# Fitting a helical minibinder to the loops of a cupin

One leucine stood out at this site: it sat on a target loop, and all three helices of the starting 69-residue minibinder touched it. The target was a cupin domain-containing protein from Actinomycetes. All structures and binding outcomes here were computed, not measured.

Target sequence: MNNADALNPAEHIVIPNARAEHHRITQVEGVSLSGPVDVRVLSEGEDMILLEVTMPPNAASNPHTHDHESVGYLVSGRAQTVVDGETFDLAPGDGFRHPVGVLHHMKAGDEGAVWLEIKSPPTRTW

Starting binder: NEELRGREFGSESERNEFYAEMYEQRRREFREARRRGDEEEIRRKFERLKELVQNPDFLKYYYEYVENR

Computed backbone of the complex, before any changes:
Amino acid sequence: MNNADALNPAEHIVIPNARAEHHRITQVEGVSLSGPVDVRVLSEGEDMILLEVTMPPNAASNPHTHDHESVGYLVSGRAQTVVDGETFDLAPGDGFRHPVGVLHHMKAGDEGAVWLEIKSPPTRTW
Amino acid sequence: NEELRGREFGSESERNEFYAEMYEQRRREFREARRRGDEEEIRRKFERLKELVQNPDFLKYYYEYVENR
Repeated sequence: MNNADALNPAEHIVIPNARAEHHRITQVEGVSLSGPVDVRVLSEGEDMILLEVTMPPNAASNPHTHDHESVGYLVSGRAQTVVDGETFDLAPGDGFRHPVGVLHHMKAGDEGAVWLEIKSPPTRTW
Repeated sequence: NEELRGREFGSESERNEFYAEMYEQRRREFREARRRGDEEEIRRKFERLKELVQNPDFLKYYYEYVENR
């Protein structure tokens, strides 16, 4: 996907998924990922940003922390979120939270995982 | 940061206690700074927390002891 064709969230109330700003990332907060992760910016306003994150099968992020809080929603696949060392299993439809300043990371299961993530304030961690 | 430089420990227990206490302290200070609302202090405290969690020896401690607790 070429970001030159992406729609600007500041100018568009609705962004079709195929027209979202798209990044294939290999790190979060400077910390490496075990496989390429796709991030799409589905919407962004003054106070929050909505991301779609696609993690390939068996990929994981390494422990990291953020200066913002995020909440998430697992759309498909299987995942675990590890928050302050405690592992939580996620199934589609489950919500989760990463509190400000808390060490956390995500692990995708054998089918991979797609989740939505909302960050406030809007923050790009890639 | 002198607190993280070249540390050697006499035991795994000593290492674990050091990193657990430092993480708790830096996280607490960061959350306190956020509550006070001073943007410069918030930025400074977050950088100290980030420095710790990105330290390779801290990550070794985390994977060996914290995640598997």

That leucine was the target's Leu103. The binder's first helix also covered the target's Val100 to Val102, its second lay against Thr65 to Asp67, and its third reached Pro63, Val82 and Gly85. Each design was made from, and compared with, the best so far, called the baseline.

## Design 1

Mutating binder glutamate 8 to threonine and aspartate 57 to glycine had a neutral predicted effect. Neither position, in a loop and the third helix respectively, had lasting target contact before or after. The baseline stayed.

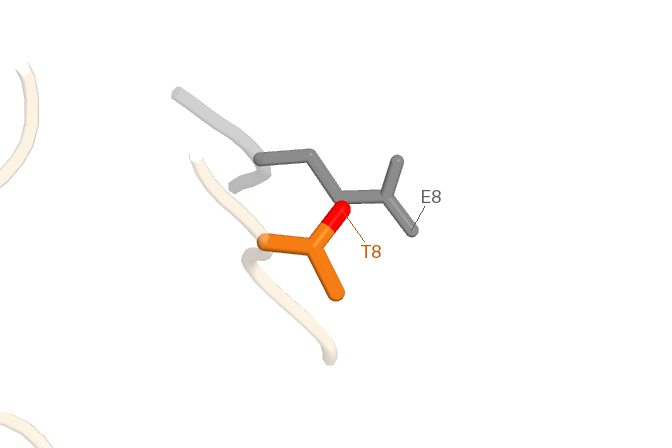
Glutamate 8 to threonine, with the old side chain gray and the new one orange; target residues, blue in these close-ups, are too distant to appear. In every panel, a dashed line is a polar contact in that particular model; some don't hold up in repeat predictions, and the text doesn't count them.

## Design 2

Changing phenylalanine 30 to tyrosine was computed to make little difference. This first-helix ring still lay against the target's Asp67, Val100 and Gly101. The tyrosine added a hydrogen bond to Asp67, and binder Arg34 formed a salt bridge there. Such polar contacts may only repay the cost of displacing water. The mutation was dropped.

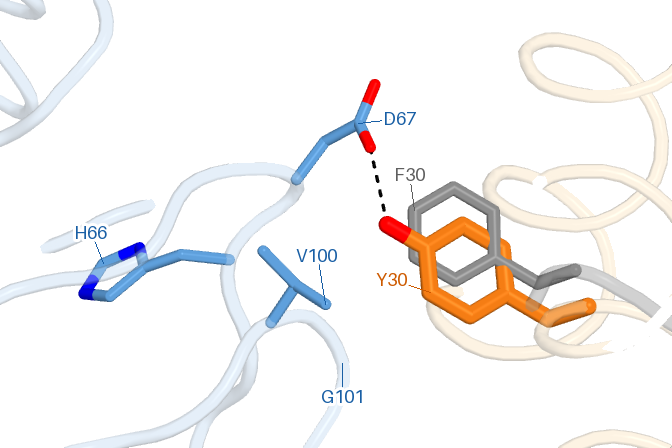
Phenylalanine 30 to tyrosine, beside target Asp67, Val100 and Gly101.

## Design 3

Phenylalanine 30 to methionine, together with glutamate 67 to methionine, had a large positive predicted effect. Met30 kept the target's Asp67 and Val100 but left Gly101. Nearby, binder Arg27 and Arg34 gained hydrogen bonds to the backbones of Val100 and Asp67, respectively, and Arg31 settled against Val100.

On the third helix, Met67 exchanged the glutamate's hydrogen bond to target His105 and salt bridge with Lys107 for contact with Gly85, while keeping Val82. Binder Tyr63 lost its bond to target Asn62. Flexible nonpolar chains may have fitted both spots better, though their contributions could not be separated. This became the baseline.

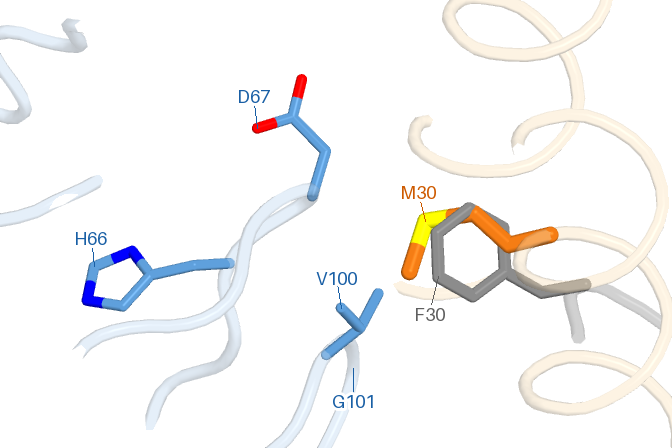
Phenylalanine 30 to methionine, near target Asp67, Val100 and Gly101.

## Design 4

Glutamine 54 to asparagine plus phenylalanine 58 to leucine was computed to be strongly unfavorable. Binder Gln54 had grazed the target's Glu29 and Val31, and Phe58 had rested on Leu103. Shortening both may have removed needed support, but the variant had no reliable binding position to inspect. It was set aside.

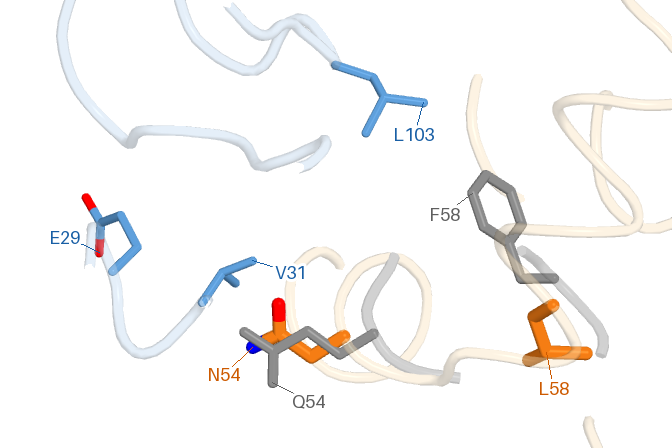
Glutamine 54 to asparagine and phenylalanine 58 to leucine, with target Glu29, Val31 and Leu103.

## Design 5

The predicted effect of arginine 27 to histidine, valine 53 to isoleucine and tyrosine 63 to arginine was sharply negative. In the baseline, Arg27 bonded to the target's Val100 backbone and lay along Gly101 and Val102, Val53 touched Leu103, and Tyr63 covered Pro63. With three contacts altered and no convincing complex, no single cause could be assigned. None was kept.

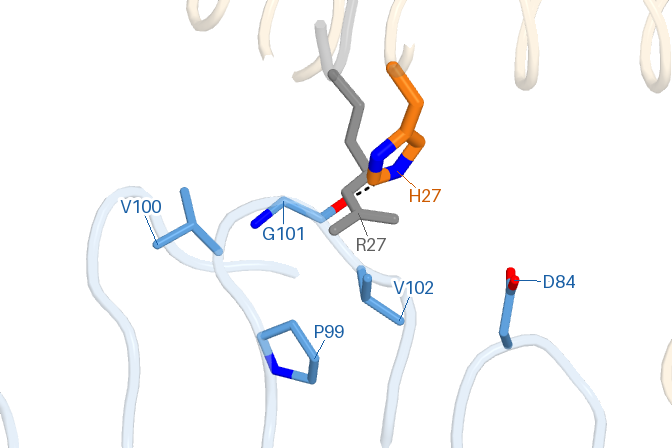
Arginine 27 to histidine, beside target Val100, Gly101 and Val102.

## Design 6

Arginine 27 to glutamine with tyrosine 62 to phenylalanine was computed to be highly unfavorable. The binder could no longer be placed with confidence. Tyr62 had touched the target's Pro63, Gly85 and Leu103 and bonded to the Gly85 backbone. Phenylalanine lacks the hydroxyl for that bond, and glutamine lacks arginine's reach, so either could have mattered. The baseline held.

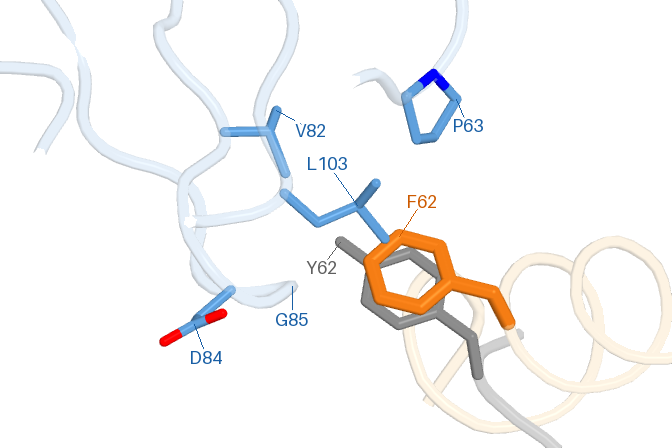
Tyrosine 62 to phenylalanine, among target Pro63, Gly85 and Leu103.

## Design 7

Combining tyrosine 23 to phenylalanine, arginine 27 to alanine and lysine 50 to alanine gave a large negative predicted effect. Binder Tyr23 had bonded to the target's Asp84 and the Leu103 backbone, whereas Lys50 only brushed Glu29 and Thr65. The mutations removed the hydrogen-bonding groups of both Tyr23 and Arg27, plausibly explaining why no dependable complex emerged. All were discarded.

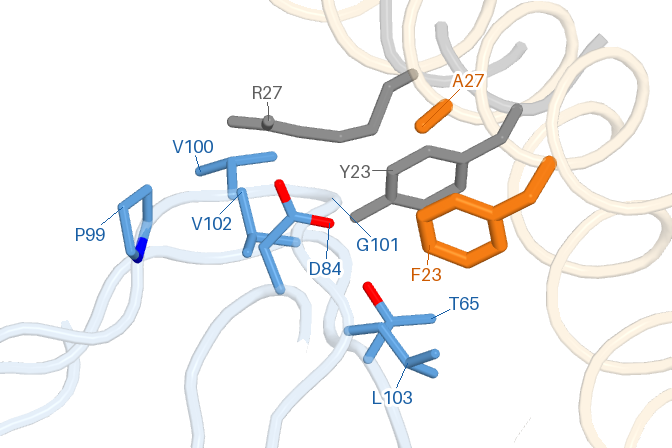
Tyrosine 23 to phenylalanine and arginine 27 to alanine, with target Asp84, Val100 and Leu103.

## Design 8

On its own, tyrosine 23 to phenylalanine was computed to be very unfavorable. Both hydrogen bonds vanished, and the ring only skimmed the target's Asp84, Gly101 and Leu103. Binder Arg27 also lost its hold on Val100 and Val102, although Val53 picked up Thr65. One hydroxyl apparently helped seat this part of the first helix, and its removal could have sufficed to explain design 7. Tyr23 stayed.

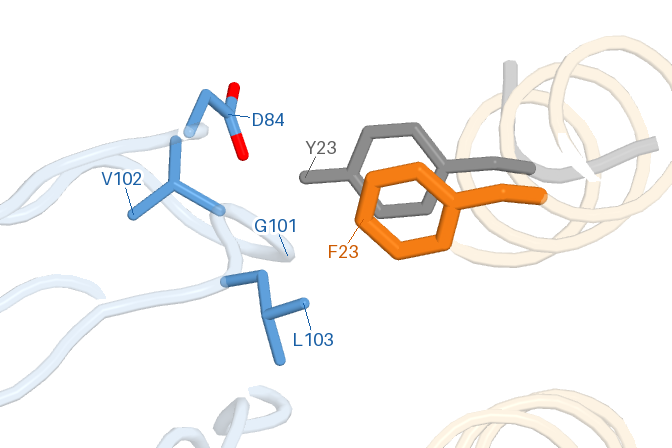
Tyrosine 23 to phenylalanine, near target Asp84, Gly101 and Leu103.

## Design 9

For serine 13 to alanine, methionine 30 to phenylalanine and phenylalanine 46 to histidine, the predicted effect was strongly negative. Position 13 stayed clear of the target, and Phe30 regained Gly101. Phe46 had spanned the target's Glu29 and Thr65 to Asp67; histidine bonded to Thr65 but packed only against His66 and Asp67.

The binder gained several other contacts, including a salt bridge from Lys50 to target Glu29, but lost the packing of Tyr23 on Asp84 and Arg31 on Val100. Added polar bonds seemingly could not offset poorer fit at position 30, 46 or both. The baseline was unchanged.

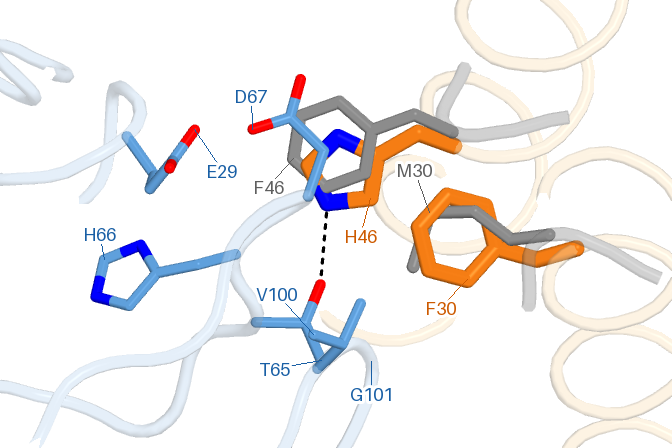
Phenylalanine 46 to histidine and methionine 30 to phenylalanine, with target Thr65, Asp67 and Val100.

## Design 10

Methionine 30 to glutamine was computed to be severely unfavorable. Methionine had nestled against the target's Asp67 and Val100, while the variant found no trustworthy position. The two side chains are similar in length, suggesting that a polar amide was a poor substitute for nonpolar surface here. It was not kept.

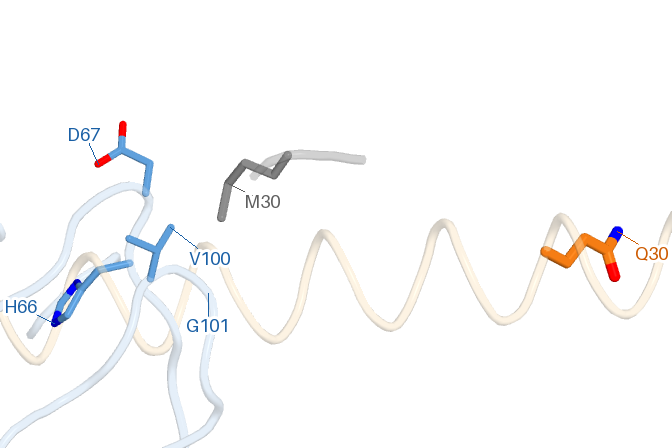
Methionine 30 to glutamine, overlaid on the earlier design's pose near target Asp67 and Val100.

## Design 11

Glutamate 2 to proline and methionine 67 to leucine had a negative predicted effect. Position 2 remained away from the interface. Leu67 touched the target's His105 instead of Val82 and Gly85. Binder Tyr63 recovered its bond to Asn62, but Tyr62 stopped packing on Gly85, and Arg31 on Val100. The shorter, branched leucine may have fitted worse, though the proline could also have contributed. Both were dropped.

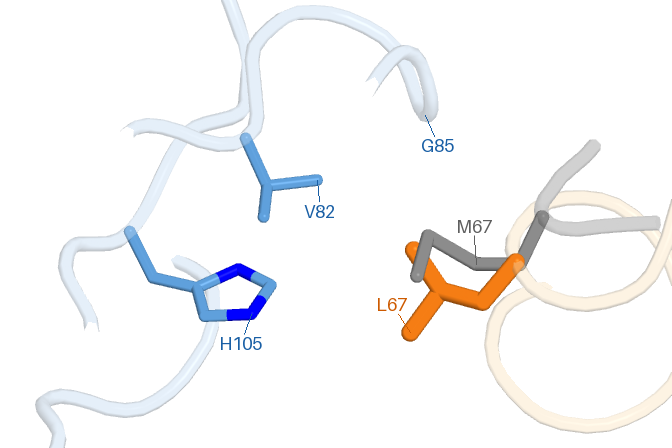
Methionine 67 to leucine, beside target Val82, Gly85 and His105.

## Design 12

Swapping glutamine 54 to leucine was computed to be unfavorable. Light contact with the target's Glu29 and Val31 shrank to Val31 alone. That small difference explained little, although a long polar side chain may suit this edge better. Gln54 remained.

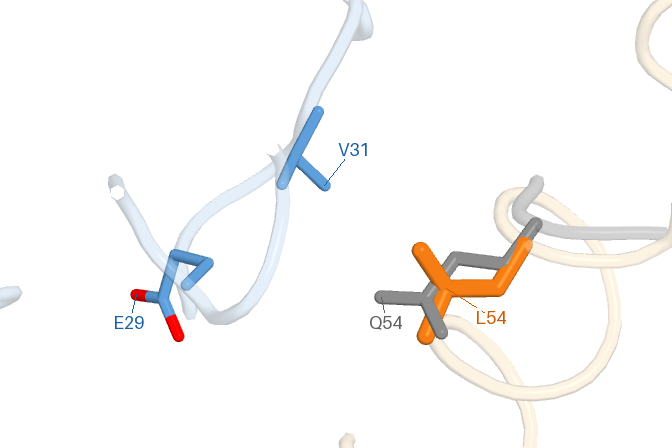
Glutamine 54 to leucine, near target Glu29 and Val31.

## Design 13

The predicted effect was positive for glutamate 12 to tyrosine, methionine 30 to leucine and lysine 50 to histidine. Tyr12 made no lasting target contact, and Leu30 retained Asp67 and Val100. His50 rested against the target's Glu29, which lysine had only grazed. Along the same helix, Val53 gained Thr65 and Gln54 bonded to the Pro63 backbone, suggesting closer seating. All three entered the new baseline.

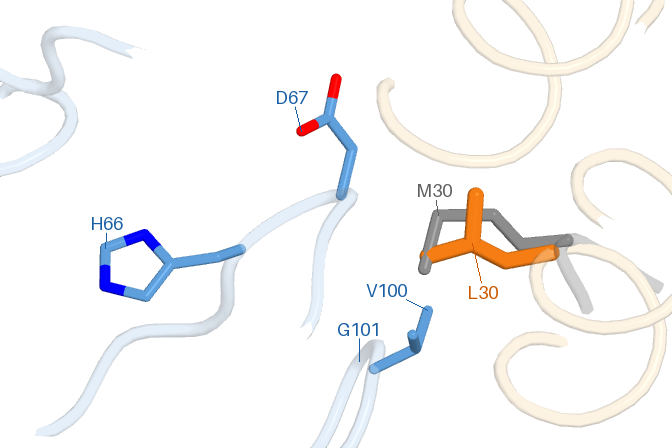
Methionine 30 to leucine, beside target Asp67 and Val100.

## Design 14

Arginine 35 to alanine was computed to be neutral. Neither side chain engaged the target from this first-helix position, so there was presumably little to lose. The baseline kept arginine.

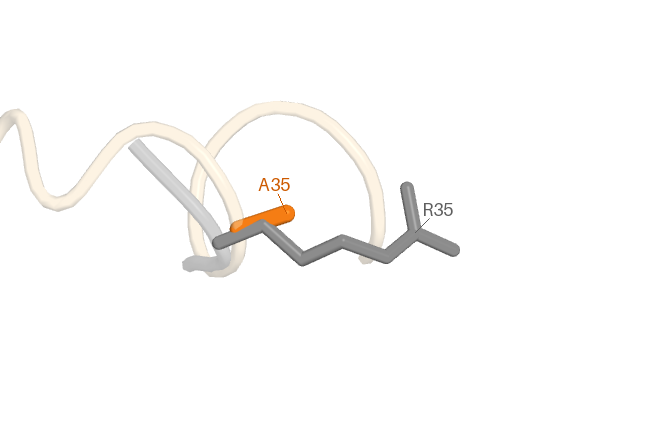
Arginine 35 to alanine, with no target residue near enough to draw.

## Design 15

Reversing a charge with arginine 5 to glutamate had essentially no predicted effect. This loop position stayed off the target. Elsewhere, binder Arg34 gained packing on target Asp67, and Arg69 lost a bond to the Asp84 backbone. The mutation was not carried forward.

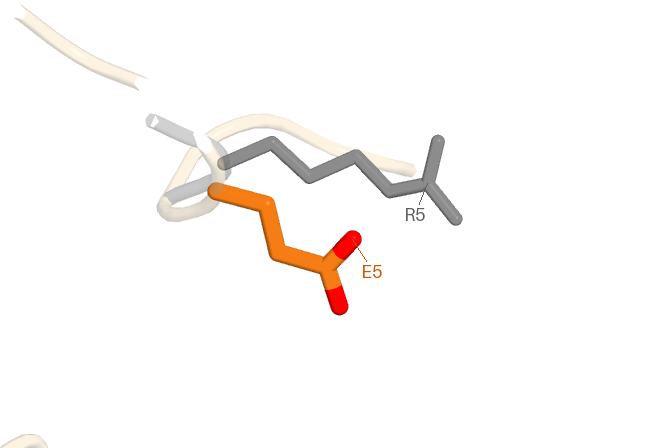
Arginine 5 to glutamate, too far from the target for any of its residues to appear.

## Design 16

Returning histidine 50 to lysine was computed to leave binding about the same. Packing on the target's Glu29 gave way to a glancing contact with Thr65, and binder Gln54 lost its bond to Pro63. Design 13's gain therefore probably owed more to Leu30 or Tyr12. His50 stayed in the baseline.

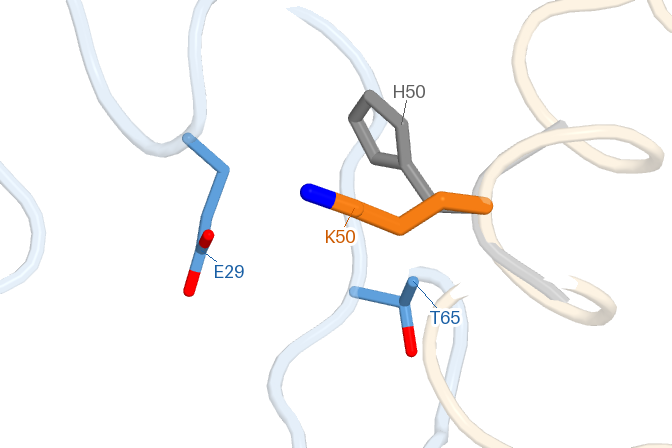
Histidine 50 to lysine, with target Glu29 and Thr65.

## Design 17

With arginine 34 to leucine, the predicted effect was negative. Leucine still touched the target's Val100 but could not replace arginine's hydrogen bond to the Asp67 backbone. That bond, or the positive charge near an aspartate, apparently mattered. Arg34 was retained.

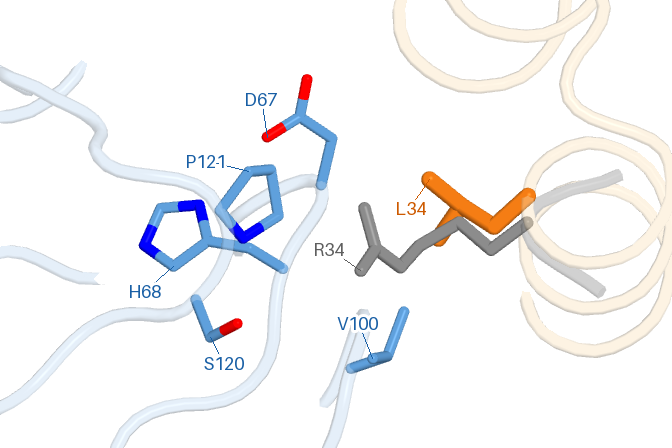
Arginine 34 to leucine, near target Asp67, His68 and Val100.

## Design 18

Glutamate 47 to glutamine was computed to be favorable. Neither residue made lasting target contact from this second-helix position, so the contacts did not explain the result. Removing a negative charge near a site containing several acidic residues was one possible reason. The mutation was kept.

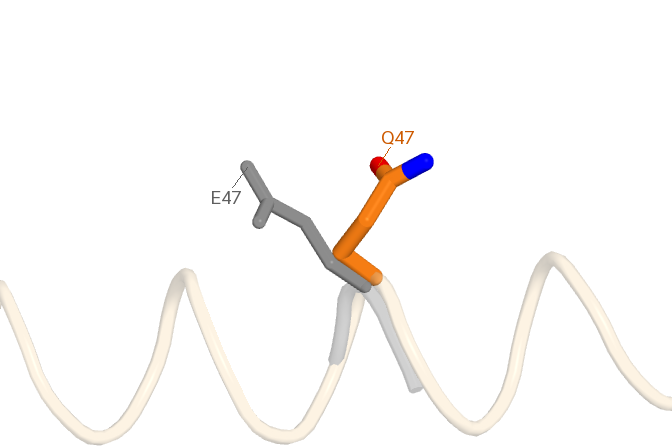
Glutamate 47 to glutamine, with no target residue within drawing range.

## What the predictions favored

Design 18 was the best overall, with a confidently modelled interface and far better predicted binding than the start. It carried the new residues Tyr12, Leu30, Gln47, His50 and Met67.

Final binder: NEELRGREFGSYSERNEFYAEMYEQRRRELREARRRGDEEEIRRKFQRLHELVQNPDFLKYYYEYVMNR

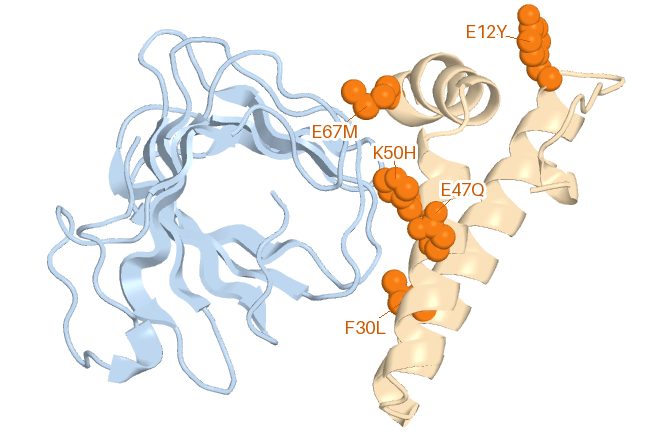
The final complex, with the target pale blue, the binder pale orange and side chains that differ from the start as orange spheres.

The predictions favored a binder that surrounded the target's Leu103 with Tyr23, Val53, Phe58 and Tyr62, with the Tyr23 hydroxyl bonding to Asp84 and the Leu103 backbone. They favored nonpolar leucine or methionine at binder position 30, against the target's Asp67 and Val100, and arginine at 34 to reach the Asp67 backbone. Glutamine was preferred at both 47 and 54.

The best designs also kept Arg27 along the target's Val100 to Val102, Phe46 across Thr65 to Asp67, Tyr62 and Tyr63 on Pro63, and Met67 on Val82 and Gly85, though these were changed only alongside other mutations. Binder positions 5, 8, 35, 50 and 57 tolerated the substitutions tried. The clearest things to avoid were removing the Tyr23 hydroxyl, putting an amide at 30, placing leucine at 34 or 54, and assuming that an extra hydrogen bond or salt bridge would improve predicted binding.